Researcher: The target is a RES domain-containing protein from Flavobacteriaceae: MNIYRIAKTKYINDLSGEGARLYGGRWNKKGTAVIYFSEHLSLCVLEMLTRLDYEDLSEGFMFLEAEIPSSLLSHLPNPEKVSLFWRNNPPISNTQEYSSNFLLEKNSLGFSIPSAVLPNERNIILNPFHKDFSSFKILQTGTLELDARIYN

The starting binder is a nanobody: EVQLVESGGGLVQPGGSLRLSCAASGFTFSDYDMSWVRQAPGKGLEWVADIDEDGSDSYYVDSVKGRFTISRDNAKKSLYLQMNSLRAEDTAVYYCARTVFIPMMNSPSRHRGQGTLVTVSS

This is the structural model for those sequences.
């Protein structure tokens, strides 16, 4: 399956998961390195726009398209089973601990989960240190060009 | 709505000390990681230090390790930067910033205040 992310130009090739390890996200607690992707590039843009300050737009953005075997991913069907508040901002510890424990205890490459921003679509969370991460293949990178009305 | 007001900048001699303060309002301060970033004259923004939401962990750029200390007081909604052993290269506008991680970008976004000028000069 194809998966997507965006980043500032200097970070687009960084697959270490260090940012998530330092800051934590919805589906990882601080100290657990993961990489977040979306099933659609447009979902990446929506996720970015919910939090981006317009002053951050002074730097260039790139997109990354990659391929991973969907058979290597676990499917988390209903985030409400983890918590009714799974969509809260900032993220809550229940979702952070659930996925961090899932990745460590199940020794899993990763999983797909509904987006808190657009729950009809899915995000993909990968463990970059899993043995099966060698199946992750970058298909392309390129400049992210959005219509100026999106920023203003 | 989100407001960050920095203070405590000024002129100081090399080897001197300053303590910067930041008053935060318009958001739940204790829910967010906070940062100091700086901009030297004619240069881009440089990240200086981060502190997590409860103050338990702090991170620094190598050039300030051992000289600067970031701290926070969640009850007062305040962020601080203690700057010791100041050098000419520390001359910059210093900004307090609220840090929001953007998972799809694997990087933080920082909403900064207006800044306070620190000048280190003989």
């Amino acid at each position: 399956m194809n998966i997507y992310r965006i980043a500032k130009t200097k970070y687009i090739n960084d697959l270490s998961g260090e940012g998530a390890r330092l800051y934590g996200g919805r589906w990882n607690k601080k100290g657990t390195a993961v990489i977040y992707f979306s099933e659609h590039l447009s979902l990446c843009v929506l996720e970015m726009l919910t939090r981006l300050d317009y002053e951050d737009l002074s730097e260039g953005f790139m997109f990354l398209e990659a391929e991973i075997p969907s058979s290597l991913l676990s499917h988390l069907p209903n985030p409400e089973k983890v918590s009714l508040f799974w969509r809260n901002n900032p993220p809550i510890s229940n979702t952070q601990e659930y996925s961090s424990n899932f990745l460590l205890e199940k020794n899993s490459l990763g999983f797909s989960i509904p987006s808190a921003v657009l729950p009809n679509e899915r995000n993909i969370i990968l463990n970059p240190f899993h043995k099966d991460f060698s199946s992750f293949k970058i298909l392309q990178t390129g400049t992210l060009e959005l219509d100026a009305r999106i920023y203003n | 709505e989100v407001q960050l007001v920095e203070s405590g900048g000024g002129l100081v001699q090399p080897g001197g000390s300053l303590r910067l303060s930041c008053a935060a309002s318009g958001f739940t301060f204790s829910d967010y990681d906070m940062s100091w970033v700086r901009q030297a004259p004619g240069k881009g923004l440089e990240w200086v230090a981060d502190i997590d939401e409860d103050g338990s962990d702090s991170y620094y750029v190598d050039s300030v390790k051992g000289r600067f200390t970031i701290s926070r007081d969640n009850a007062k909604k305040s962020l601080y930067l203690q700057m010791n052993s100041l050098r000419a290269e520390d001359t910059a506008v210093y900004y307090c910033a609220r840090t929001v991680f953007i998972p799809m970008m694997n990087s933080p976004s920082r909403h900064r205040g207006q800044g306070t000028l620190v000048t280190v000069s003989s």

What is the site like?

Modeller: The target offers a glycine-rich stretch around Tyr23, strand residues including Ile6 and Tyr36, and charged residues such as Lys30, Arg51 and Asp56. Numbering is sequential along each chain, not by an antibody scheme. Every structure and shift in binding here is predicted rather than measured.

Researcher: The start is our first template, and its placement is too uncertain to assign contacts. Would you expect F101Y/I102V, in CDR3, to help it engage the target?

Modeller: No, predicted engagement seems unaffected. Adding a hydroxyl and trimming a methyl group leave the placement unresolved.

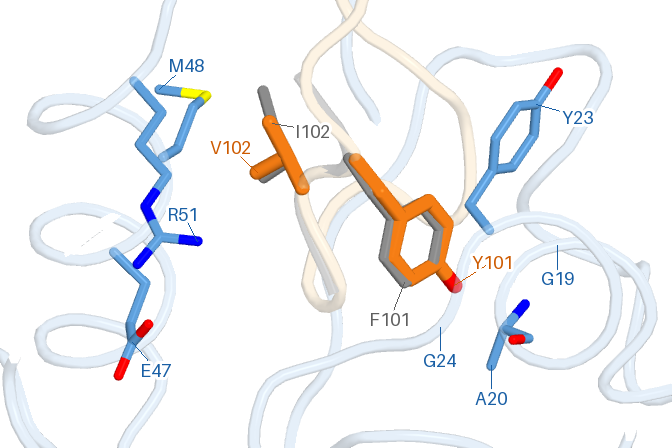
F101Y/I102V near target Tyr23 and Arg51, with old side chains gray, new ones orange and target residues blue. The close-ups each come from a single predicted structure, whose polar contacts are dashed; the description keeps to bonds found in a majority of the models.

Researcher: If we swap in T99R/F101L, also in CDR3, does the binder hold on any differently?

Modeller: Yes, it is predicted to hold less well. With neither design reliably placed, contacts cannot explain why.

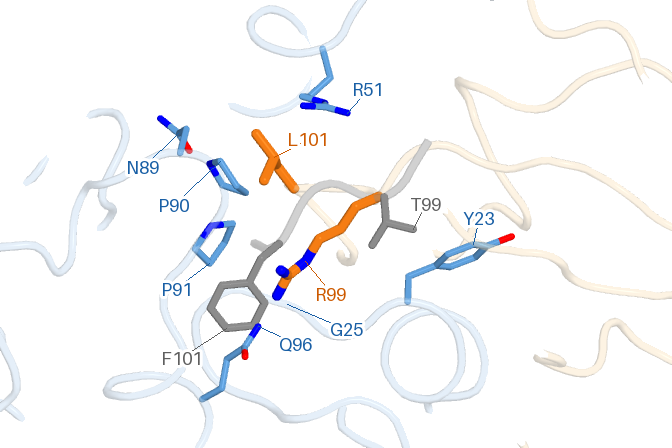
T99R/F101L near target Tyr23, Arg51 and Pro90, with the old binder laid onto the new pose.

Researcher: Is complex formation favoured or disfavoured by S109P, further along CDR3?

Modeller: Disfavoured, in the prediction. Proline may restrict the loop, but there is still no dependable pose to support that.

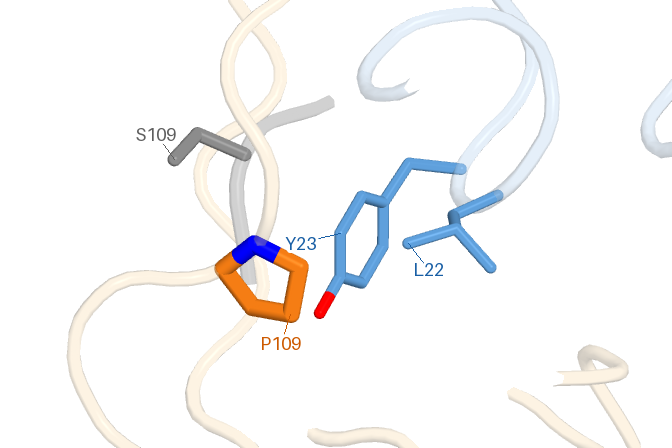
S109P near target Leu22 and Tyr23, with the old binder laid onto the new pose.

Researcher: Is P103E, in the middle of CDR3, expected to enhance or reduce affinity?

Modeller: It is expected to enhance it greatly, and this mutant becomes the template. A credible pose appears, with Glu103 forming a salt bridge to target Arg51, hydrogen bonding to the Arg26 backbone and resting against Gly25 and Tyr36. These gains probably outweigh repulsion from target Glu47 nearby, and losing proline may also free the loop.

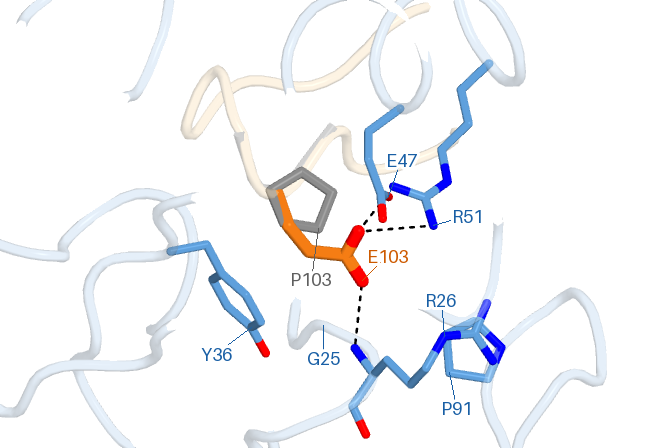
P103E with target Gly25, Arg26, Tyr36, Glu47 and Arg51.

Researcher: Its neighbour Met104 pairs backbones with target Ile6 and lies against Tyr36, Phe37, Cys44, Glu47 and Asn123. How would M104F change the interaction?

Modeller: It would weaken it greatly, as modelled. Phe104 loses the Ile6 bond and the Cys44 contact, and the binder shifts, trading salt bridges with target Lys30 for others with Asp53 and Asp56. A rigid ring probably cannot settle where flexible methionine does.

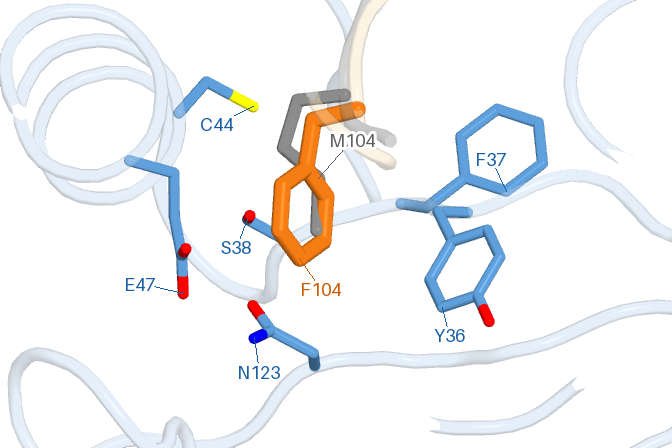
M104F among target Tyr36, Phe37, Cys44, Glu47 and Asn123.

Researcher: Asp33 in CDR1 forms a salt bridge with target Lys30, and Asn106 in CDR3 hydrogen bonds to the target's Ala20 backbone. Would D33W/N106D bind weaker than the template, or stronger?

Modeller: Stronger, by prediction, and it becomes the template. Trp33 lies against target Leu22, Tyr23 and Lys30, while Asp106 meets Gly17 and bonds to the Gly19 and Ala20 backbones. Binder Tyr59 and Ser109 also gain contacts. Burying the ring and offering a carboxylate to backbone amides could both help, so neither change gets sole credit.

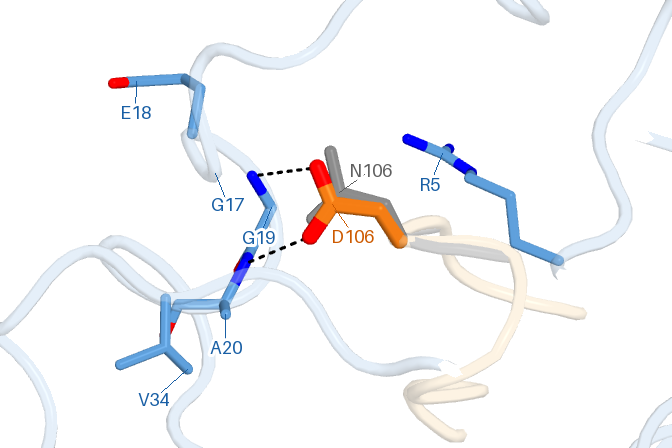
N106D beside target Gly17, Gly19 and Ala20.

Researcher: Arg110 in CDR3 only grazes target Tyr23, Asp53 and Asp56. Would you expect R110F to help engagement?

Modeller: No, computed engagement is about the same, so the template stays. Phe110 also sits at the margin, and hydrogen bonds gained and lost elsewhere may cancel out.

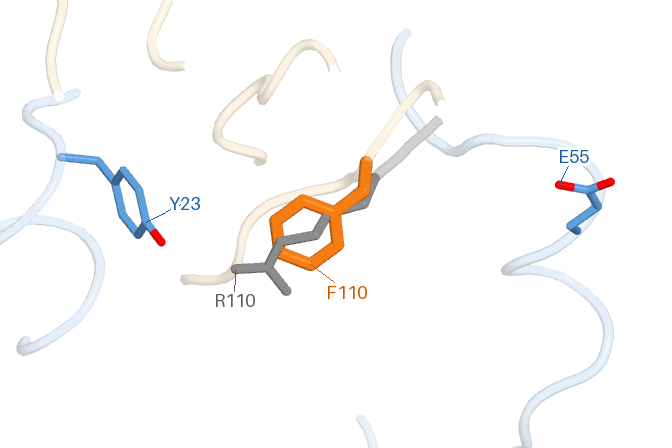
R110F near target Tyr23 and Glu55.

Researcher: Binder Phe101 covers target Gly19, Ala20, Tyr23, Gly24 and Gly25, and its backbone bonds to Arg51. Binder Met105 touches target Ile6, Met48 and Phe61. Does F101N/M105V hold on any differently?

Modeller: Yes, it is predicted to lose much of its hold, with no reliable pose remaining. Both smaller side chains probably give up nonpolar contact, though their shares cannot be separated.

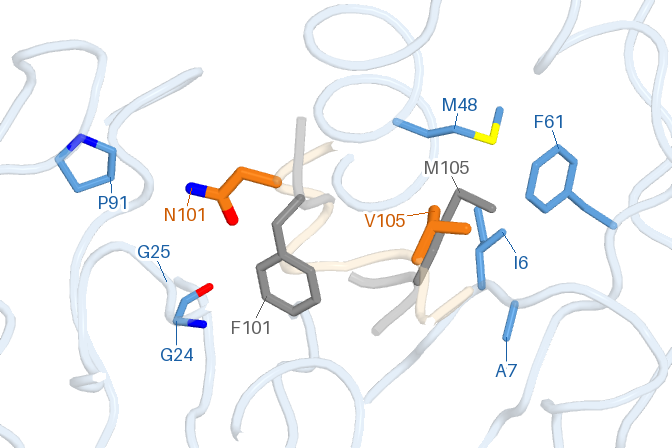
F101N/M105V near target Ile6, Gly24, Gly25, Met48 and Phe61.

Researcher: Glu53 in CDR2 pairs with target Lys30, and Phe101 covers that glycine-rich stretch. Is complex formation favoured or disfavoured by E53R/F101Y?

Modeller: Neither, as modelled, and the template stays. Arg53 gives up the salt bridge and merely brushes target Pro90 and Pro91. Tyr101 keeps the ring's contacts and adds a hydrogen bond to the target's Ala20 backbone. The changes may each be neutral or may offset one another.

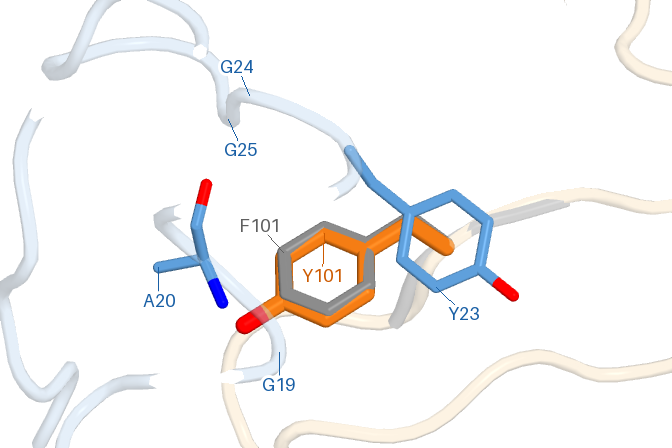
F101Y against target Gly19, Ala20, Tyr23, Gly24 and Gly25.

Researcher: Pro108 in CDR3 rests on target Tyr23. Is P108D expected to enhance or reduce affinity?

Modeller: It is expected to reduce it sharply, and the placement becomes uncertain. Aspartate probably replaces neither proline's nonpolar contact nor its shaping of the loop.

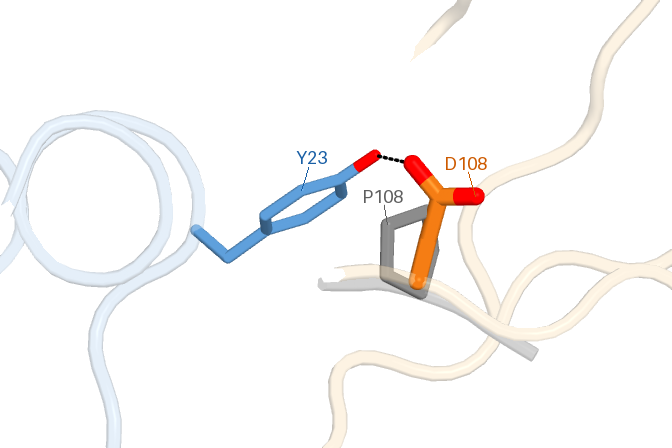
P108D beside target Tyr23.

Researcher: Asp50 in CDR2 hydrogen bonds to target Tyr23, which Phe101 also touches. How would D50Y/F101W change the interaction?

Modeller: It would weaken it greatly in the prediction, leaving no trustworthy pose. Two larger side chains may crowd that tyrosine, but this pair cannot show which matters.

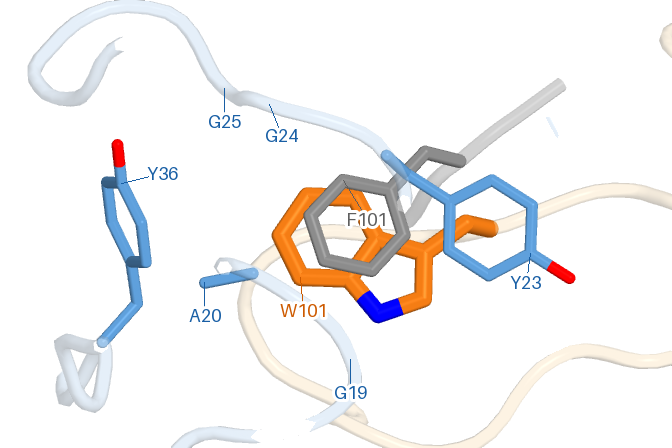
F101W near target Tyr23, Gly24, Gly25 and Tyr36.

Researcher: Would F101P, replacing the ring on the glycine-rich stretch, bind weaker or stronger?

Modeller: Far weaker, the prediction says, and the pose is unresolved. Proline lacks both the broad aromatic face and a backbone amide hydrogen, and it may bend the loop unsuitably.

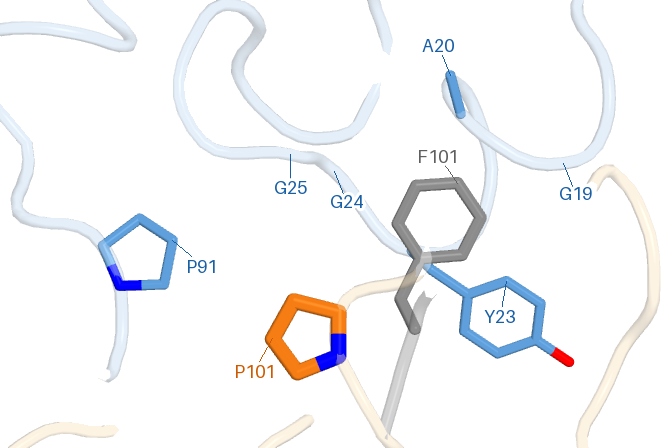
F101P near target Gly19, Ala20, Tyr23 and Gly25.

Researcher: Binder Ser109 touches target Leu52 and hydrogen bonds to Asp56 and the Asp53 backbone, while binder Asp50 bonds to target Tyr23. Would you expect D50L/S109Y to help?

Modeller: No, it is expected to hinder engagement severely, with no clear placement. Losing small hydrogen-bonding side chains at either position could be responsible.

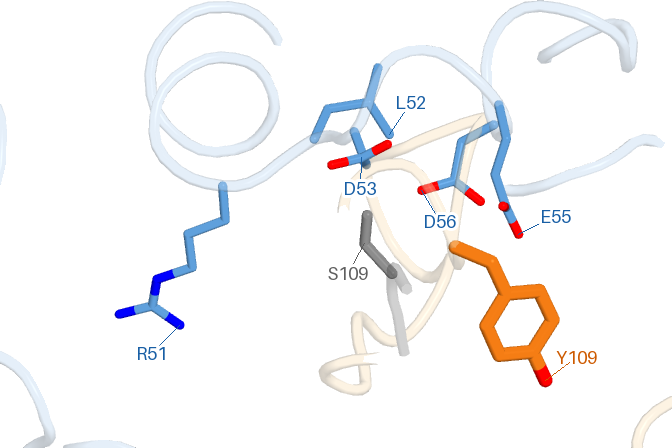
S109Y near target Leu52, Asp53 and Asp56, with the mutant laid onto the template's pose.

Researcher: If we swap in only S109V, replacing that hydrogen-bonded serine, does the binder hold on differently?

Modeller: Yes, its predicted hold is weaker. Val109 touches target Asp56 but makes neither hydrogen bond, which suggests that serine's hydroxyl suits this acidic edge.

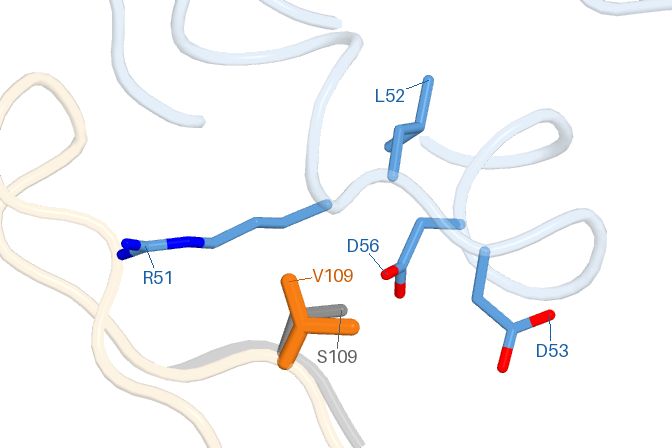
S109V beside target Arg51, Leu52, Asp53 and Asp56.

Researcher: Binder Pro108 sits on target Tyr23, while Arg110 hardly reaches the target. Is complex formation favoured or disfavoured by P108V/R110N?

Modeller: Strongly disfavoured, as computed, and no dependable pose remains. Together with P108D, this points towards the loss of proline, although R110N may contribute.

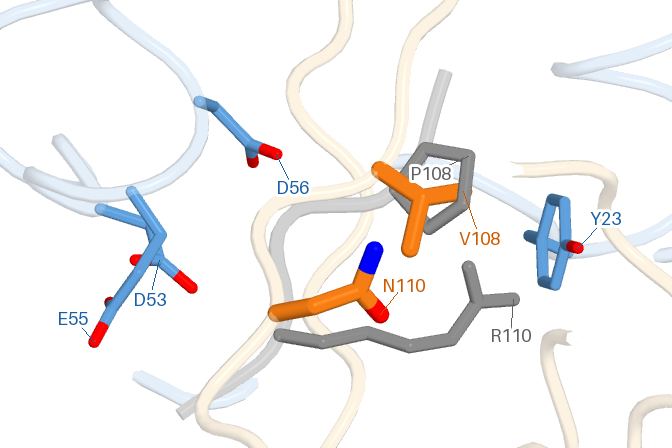
P108V/R110N near target Tyr23, Asp53, Glu55 and Asp56.

Researcher: Is R110L, at that lightly touching position, expected to enhance or reduce affinity?

Modeller: It is expected to reduce it. Leu110 skims target Asp53 and Asp56 just as the tolerated phenylalanine does, so neither the contacts nor the lost charge explains the result.

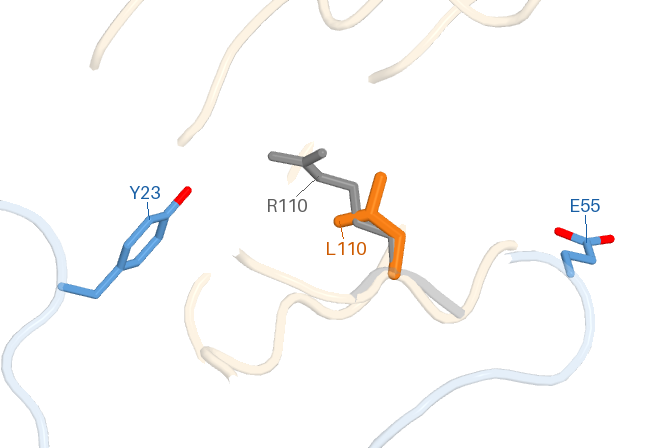
R110L near target Tyr23 and Glu55.

Researcher: Binder Glu103 links target Arg51 and the Arg26 backbone. Would E103S bind weaker or stronger?

Modeller: Far weaker, by prediction. Ser103 keeps only the contact with target Tyr36, and binder Phe101 loses its backbone bond to Arg51. Since serine would also free the loop from proline, glutamate's reach and charge seem to be what count.

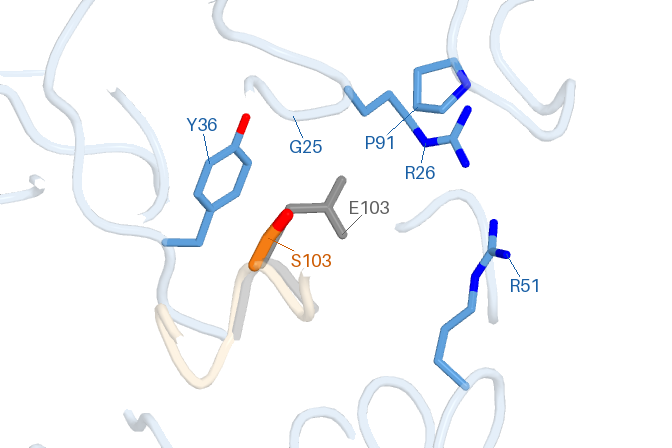
E103S with target Gly25, Arg26, Tyr36 and Arg51.

Researcher: Binder Phe101 lies across target Gly19, Ala20 and Tyr23 to Gly25. How would F101W alone change the interaction?

Modeller: It would weaken it greatly, as modelled. Trp101 reaches target Tyr36 but loses Gly25 and the Arg51 bond. Binder Pro108 leaves target Tyr23, and binder Asp106 loses its packing against the glycines, despite gaining a salt bridge with target Arg5. The larger ring probably displaces the surrounding loop.

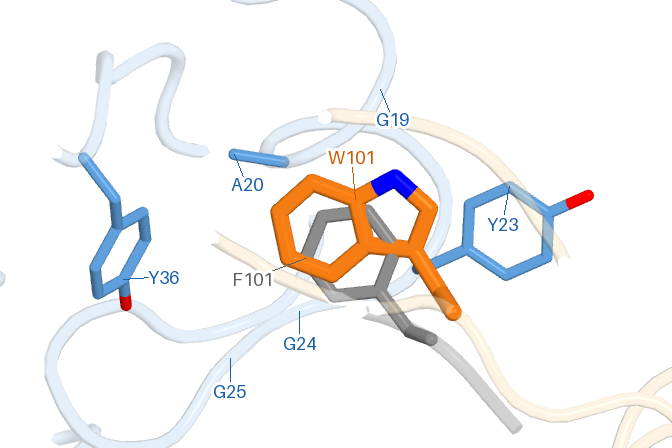
F101W against target Gly19, Ala20, Tyr23, Gly24 and Tyr36.

Researcher: Which design ranks best overall?

Modeller: The one carrying D33W/P103E/N106D, predicted to bind far better than the start, with moderate confidence in its interface: EVQLVESGGGLVQPGGSLRLSCAASGFTFSDYWMSWVRQAPGKGLEWVADIDEDGSDSYYVDSVKGRFTISRDNAKKSLYLQMNSLRAEDTAVYYCARTVFIEMMDSPSRHRGQGTLVTVSS

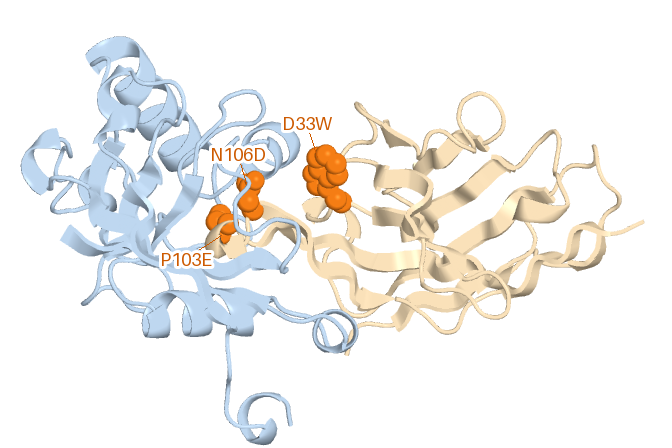
The whole complex, with the target pale blue, the binder pale orange and the D33W/P103E/N106D side chains as orange spheres.

Researcher: What does this target want from a binder?

Modeller: The predictions favour an interface carried mainly by CDR3. Binder position 103 wants a long acidic side chain to reach target Arg51 and the Arg26 backbone. Position 101 wants a single aromatic ring over the glycine-rich stretch, phenylalanine or possibly tyrosine. Flexible methionine suits 104, proline suits 108 against target Tyr23, and a small hydroxyl suits 109 beside the target's aspartates. Binder Trp33 and Asp106 are favoured as a pair, while Asp50 and Met105 seem worth keeping, though only paired changes support that.

The predictions argue against tryptophan or proline at 101, shortening 103, phenylalanine at 104, aspartate at 108, valine at 109 and leucine at 110.